Client: How does a small helical binder cover greasy side chains, a tryptophan among them, while accommodating the acidic groups beside them? That is the problem at this site on a thioesterase domain-containing protein from Malassezia.

Target: MPVQLLTVDDAAAWARSVVQDTVQSPEGWSHLCLKDSQCELTYAARNGVVAGSGEKAATERPSRALQTEMRFRMQVQPTMTNQFGTVHGGCLATIIDTLSSILIPLHSSAEAGQPWTSFGVSQTLTVHYLAPTRVHTWIEVVVKSMSVGKTVALLDTEVYELEGDKNSNRKIRTAASTHSKIDVSSRMPKL

Starting minibinder, 65 residues: SDEEIRQELIRLTEELAENGELREFARKAGLEFDSSMDAISYLYRALGNPAAAQKQIKRIRKFME

Predicted starting complex, target first:
């Protein structure tokens, strides 16, 4: 029988739970960088099927050709910034590391022995800081798959500062990143 | 039904996440993870097996008592 990926809706629900846990957990480095940010998953899609669109669950197989995307919006808090009121580069890198990893559910299966049932561990993270991102502004983080194979996931992220509130369509790109991850699903506890 | 089991596990997992309780849940259940993100992954993997999902539902309910 062919391996089936989670539906886009189930993957999005998983991703939303990870965002909520990260913001709400009293522990962890990612929490410190995302606390009070109101971070939300605002968009998730796989091969043109958008979470929440009303399309019935599509079954798909694992493939490096899958085109997946997630978008997040969050507000920059003072704790994320340097003394000049712009986001610290290390904090932005942590946000990118964390949020880009949340794309993984779109490549995941519930079937035993499959890769990407863990979020993996970072192999490389490169961040290009293109413009300052200011305190209290809203940002959009856009994550896309570049290639997700059985062992390595290569993820592309762009960060935008919104020119208005969280619903603004006008935005300026402030960072770009690539992130490679290694699957470690074999280390997951048995069910 | 199997769909009702799936939806209940999703709901309970979301509640643990909203309350920031996933690490404590995992610790009390004797589960070890590299990260709290993987604790959520573990619970969502159970969606593929109704018996596994029911087991996790029972664990979460006991934790919440």
């Amino acid at each position: 029988m062919p391996v089936q990926l989670l539906t886009v809706d189930d993957a999005a629900a998983w991703a939303r739970s990870v965002v909520q846990d990260t913001v709400q957990s009293p522990e962890g480095w990612s929490h410190l960088c995302l606390k009070d940010s109101q971070c939300e998953l605002t968009y998730a899609a796989r091969n043109g099927v958008v979470a929440g669109s009303g399309e019935k669950a599509a079954t798909e197989r694992p493939s490096r050709a899958l085109q997946t995307e997630m978008r997040f919006r969050m507000q920059v808090q003072p704790t994320m910034t340097n003394q000049f009121g712009t986001v610290h580069g290390g904090c932005l890198a942590t946000i990118i590391d964390t949020l880009s990893s949340i794309l993984i559910p779109l490549h995941s299966s519930a079937e035993a022995g499959q890769p990407w049932t863990s979020f993996g561990v970072s192999q490389t993270l490169t961040v290009h800081y293109l413009a300052p991102t200011r305190v209290h502004t809203w940002i959009e983080v856009v994550v896309k798959s570049m290639s997700v194979g059985k062992t390595v996931a290569l993820l592309d992220t762009e960060v935008y500062e919104l020119e208005g509130d969280k619903n603004s369509n006008r935005k300026i790109r402030t960072a770009a990143s690539t992130h490679s991850k290694i699957d470690v699903s074999s280390r997951m506890p048995k069910l | 039904s199997d769909e009702e089991i799936r939806q209940e596990l999703i709901r309970l997992t979301e509640e643990l996440a909203e309350n920031g309780e996933l690490r404590e849940f995992a610790r009390k259940a004797g589960l070890e993870f590299d990260s709290s993100m993987d604790a959520i992954s573990y619970l969502y993997r159970a969606l593929g097996n109704p018996a596994a999902a029911q087991k996790q539902i029972k664990r979460i309910r006991k934790f919440m008592e």

Consultant: Every structure and binding verdict here comes from computation, not experiment. Each step makes swaps in the best binder so far, which I call the reference.

Client: Take F to Y at position 33 and G to Y at 48. Is that a tighter or looser binder than the start?

Consultant: Neither; predicted affinity about matches, so the start remains the reference. Either ring at loop position 33 rests on target M188 and P189. Y48, in helix 3, gains packing on target L6 and A110 and hydrogen bonds to T7 and D10. Lost contacts with target S118 and F119 may offset that.

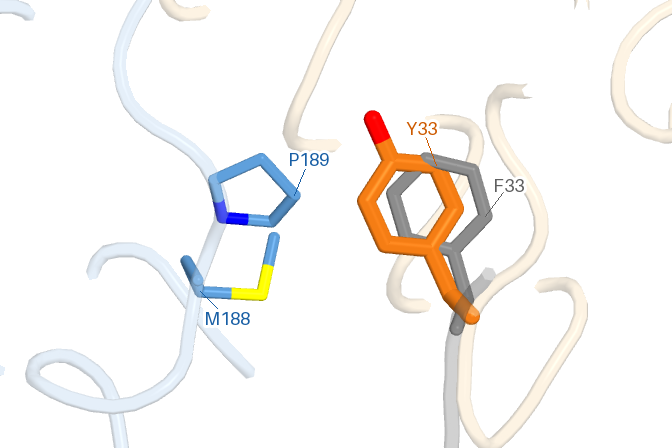
F to Y at 33 beside target M188 and P189, with the old side chain gray, the new orange and target residues blue. Dashes in these pictures mark polar contacts in a single prediction; a bond that most other predictions lack is treated as absent in the text.

Client: Is the variant with E to K at 18 and Y to F at 42 stronger or weaker?

Consultant: Stronger, by prediction, and it becomes the reference. Position 18, in helix 1, only grazes target Q20 and Q24 either way. F42, in helix 3, keeps the packing on target P189, K190 and L191 but loses the hydrogen bond to K190's backbone. These contacts don't explain the gain.

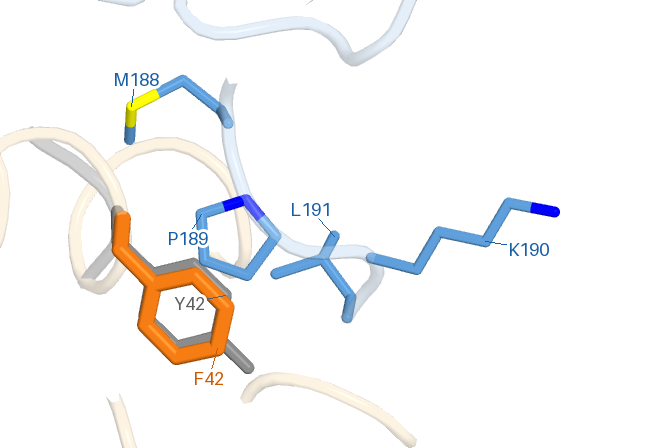
Y to F at 42 beside target M188, P189, K190 and L191.

Client: Is binding impaired by S to R at 36 and Y to F at 44?

Consultant: Yes, predicted binding is impaired, so neither is kept. Both sit in helix 3. R36 replaces serine's hydrogen bond to target D21 with a salt bridge, while F44 stays against target W14 but cannot hydrogen-bond to its backbone. Either swap could be responsible.

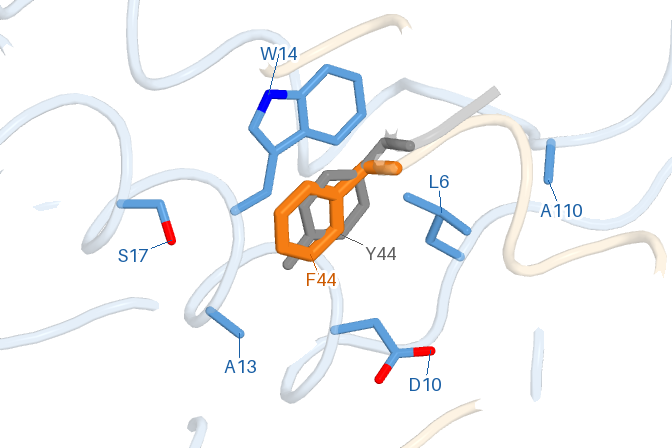
Y to F at 44 near target A13, W14 and S17.

Client: Tighter or looser with E to G at 32 and, again, S to R at 36?

Consultant: Far looser in the model; the reference stands. Loop position 32 loses its faint contact with target P189, and binder D38 loses its hydrogen bond to target F119. R36 again pairs with target D21, so a salt bridge guarantees nothing. Arginine may be too bulky here, or glycine may slacken the loop.

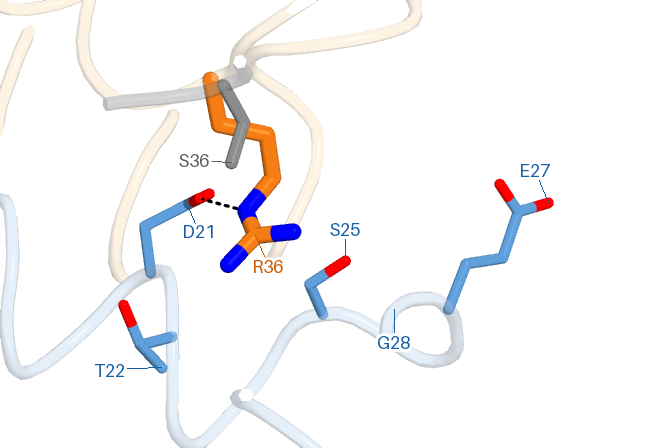
S to R at 36 near target D21, S25 and E27.

Client: Stronger or weaker with G to A at 20, E to R at 32 and I to A at 40?

Consultant: Predicted far weaker, and discarded. The variant has no reliable placement, so its contacts are unknown. Loop positions 20 and 32 only skim the target in the reference, whereas I40, in helix 3, covers target W14, S17 and V18. Losing that nonpolar bulk is a plausible cause, though not isolated.

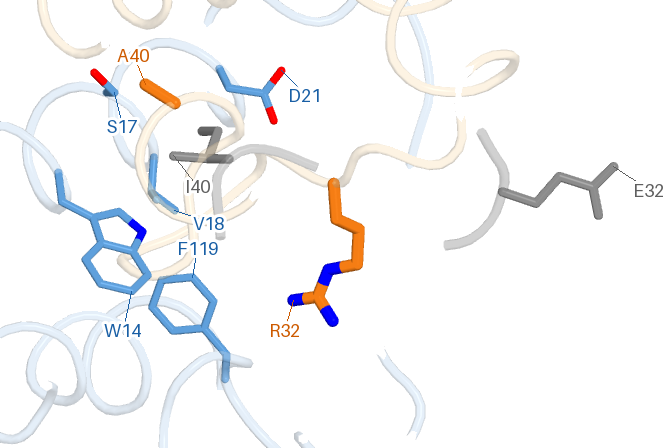
I to A at 40 and E to R at 32, laid onto the earlier pose, with target W14, S17 and V18.

Client: Does binding suffer from I to F at 40 and Y to F at 44?

Consultant: Not at all; it's predicted to be greatly enhanced, and both carry forward. F40 keeps isoleucine's partners and adds target D21. F44 gives up tyrosine's hydrogen bond but nestles among target L6, W14, S108, S109, A110 and T117. The same swap at 44 loses alongside R36, so context appears to matter; the two rings may fit around the tryptophan together.

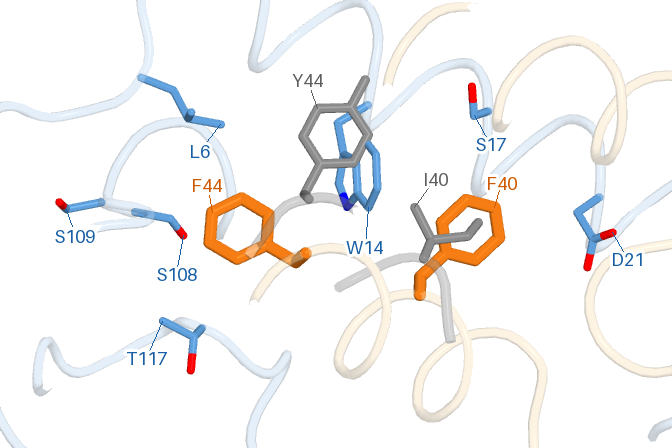
Y to F at 44 and I to F at 40 among target L6, W14, D21 and T117.

Client: Do A to L at 17 and G to V at 48 give a tighter or looser binder?

Consultant: Much looser, as computed, with no trustworthy bound arrangement, so both are dropped. A17, in helix 1, lies against target S17 and D21, and G48 brushes target A110. Either spot may lack room for a branched side chain.

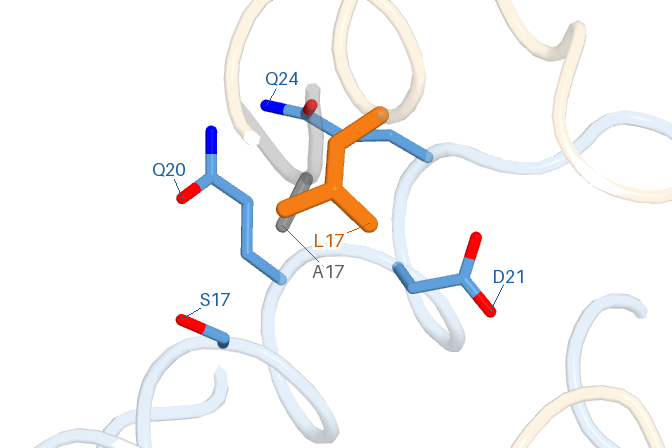
A to L at 17 near target S17, Q20, D21 and Q24.

Client: Stronger or weaker with I to Y at 10, G to D at 20 and R to E at 45?

Consultant: Far weaker by prediction; the reference holds. Its I10, in helix 1, touches target D10 and W14, and R45, in helix 3, hydrogen-bonds to the backbone of target M188 and P189. Glutamate cannot donate those bonds, which may matter, but the variant cannot be placed with confidence and three swaps share the result.

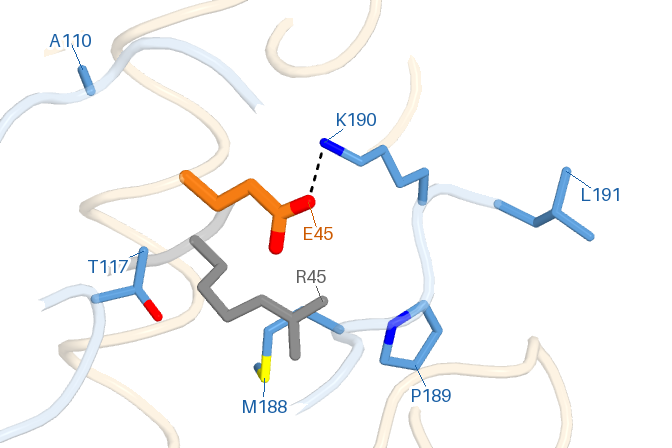
R to E at 45 near target T117, M188, P189 and L191.

Client: Is binding impaired by I to F at 10 and K to Y at 18?

Consultant: No, modelled binding is roughly preserved, and the reference is unchanged. F10 adds target A13 to its partners, and Y18 settles on target Q20. Elsewhere salt bridges form and hydrogen bonds vanish, perhaps an even trade.

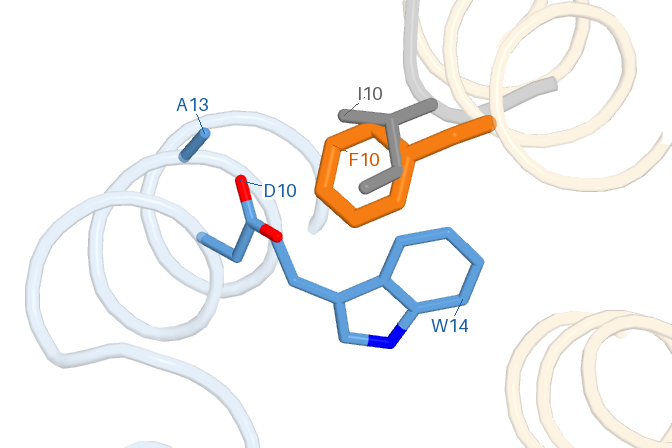
I to F at 10 beside target D10, A13 and W14.

Client: Tighter or looser with F to L at 40, F to G at 44 and N to D at 49?

Consultant: Far looser, the prediction says, so none is kept. L40 still covers target W14, S17 and V18 but misses D21. G44 holds none of the ring's contacts, and loop position 49 loses a glancing touch on target L191. The emptied space at 44 is my main suspect.

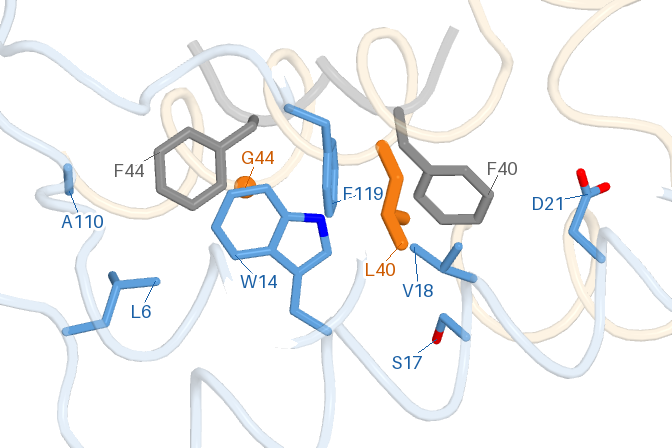
F to L at 40 and F to G at 44 near target L6, W14, V18 and D21.

Client: Stronger or weaker with R to Y at 23 and F to D at 44?

Consultant: Expected to be much weaker, and set aside. Y23, in helix 2, retains little of arginine's contact with target E27, and D44 merely grazes target W14. A short, charged side chain probably suits this partly greasy recess poorly.

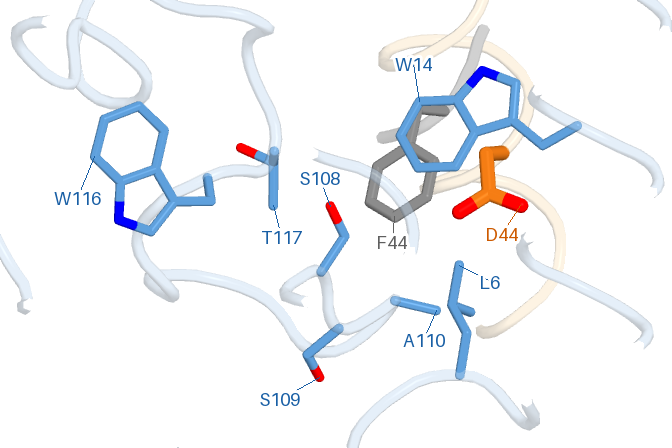
F to D at 44 near target L6, W14, A110 and T117.

Client: Is binding impaired by E to S at 14 and S to G at 36?

Consultant: Yes, impaired in the model, so the reference stays. Position 14, in helix 1, is peripheral either way. G36 loses the hydrogen bond to target D21, and backbone hydrogen bonds linking binder A17, E21 and L22 with that aspartate also go. Serine may help organize this polar cluster.

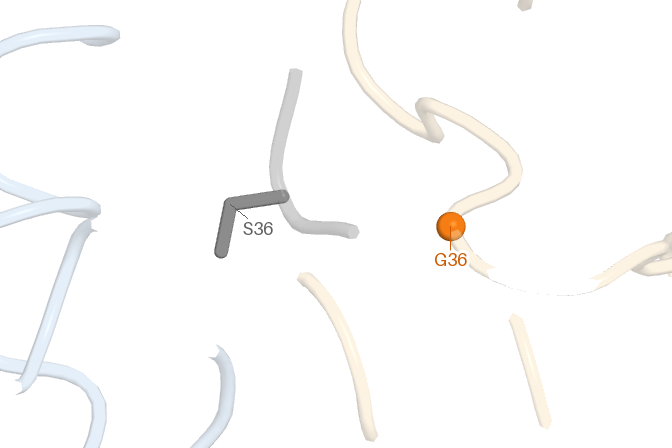
S to G at 36, with the old binder laid onto the new pose and no target residue near enough to draw.

Client: Tighter or looser with A to S at 17, L to V at 22 and D to E at 38?

Consultant: Tighter, as predicted, and all three join the reference. Binder S17 keeps alanine's contacts and adds a hydrogen bond to the backbone of target S17. V22, in helix 2, adds packing against target D21. Position 38, in helix 3, still hardly reaches target M188. A snugger fit around the aspartate is plausible, but no swap is isolated.

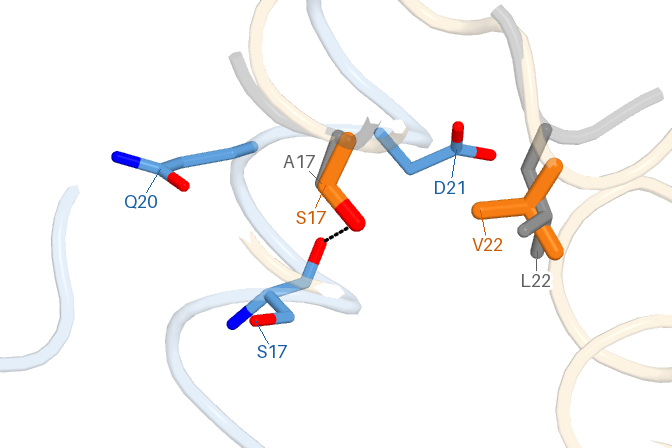
A to S at 17 and L to V at 22 beside target S17, Q20 and D21.

Client: Stronger or weaker with F to Q at 40 and F to Y at 42?

Consultant: Weaker by prediction, so both phenylalanines stay. Q40 keeps only target V18, giving up W14, S17 and D21. Y42 sits more firmly on target L191, which apparently cannot make up for the missing ring.

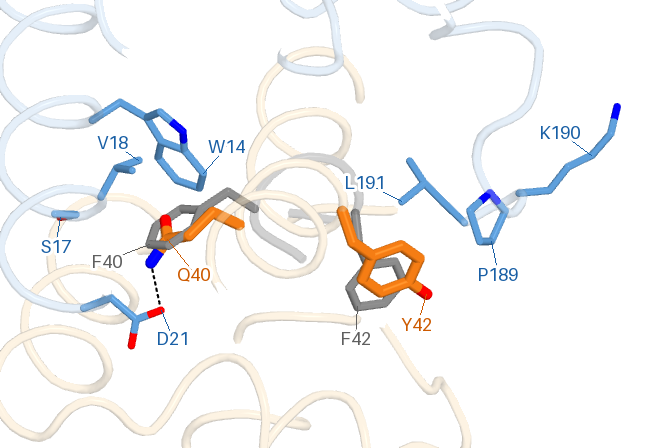
F to Q at 40 and F to Y at 42 with target W14, V18 and L191.

Client: Is binding impaired by Q to K at 7 and R to L at 23?

Consultant: No, predicted binding is about preserved, and the swaps are not adopted. K7, in helix 1, turns a hydrogen bond with target D10 into a salt bridge, and L23 leans more closely on target E27. Competition from water may limit the charge pair's value.

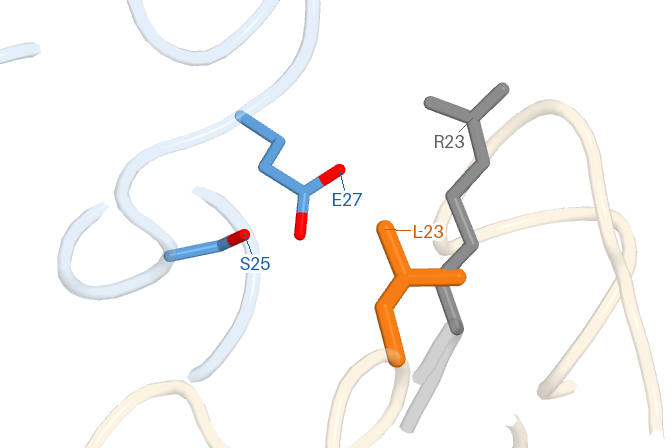
R to L at 23 near target S25 and E27.

Client: Which design comes out best?

Consultant: The current reference, with a confidently modelled interface and predicted binding far better than the start's. It carries S17, K18, V22, E38, F40, F42 and F44.

Final sequence: SDEEIRQELIRLTEELSKNGEVREFARKAGLEFDSSMEAFSFLFRALGNPAAAQKQIKRIRKFME

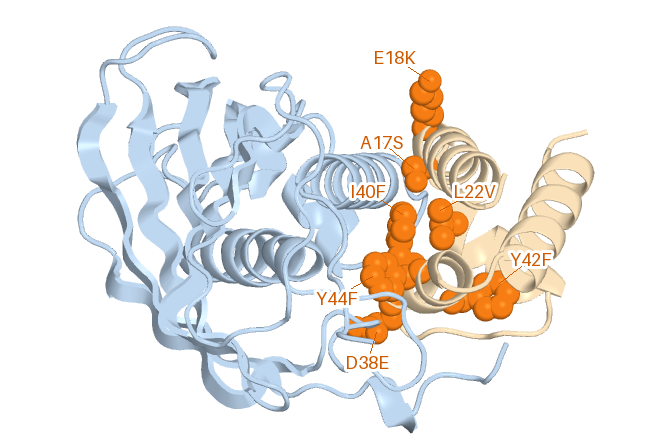
The final complex, target pale blue and binder pale orange, with side chains that differ from the start as orange spheres.

Client: So what does this target want?

Consultant: The predictions favor phenylalanines at binder positions 40 and 44, around target W14. Near target D21 they favor small hydrogen-bonding side chains, serines at 17 and 36, with valine at 22. Binder M37, never varied, supplies nonpolar packing on target V18, I102 and F119, while binder R45 holds the backbone of the target's M188 and P189.

They argue against small or polar replacements at 40 and 44, arginine or glycine at 36 and, less certainly, leucine at 17 or glutamate at 45. Extra peripheral contacts bring little predicted gain. Since every step combines swaps, each preference remains an inference.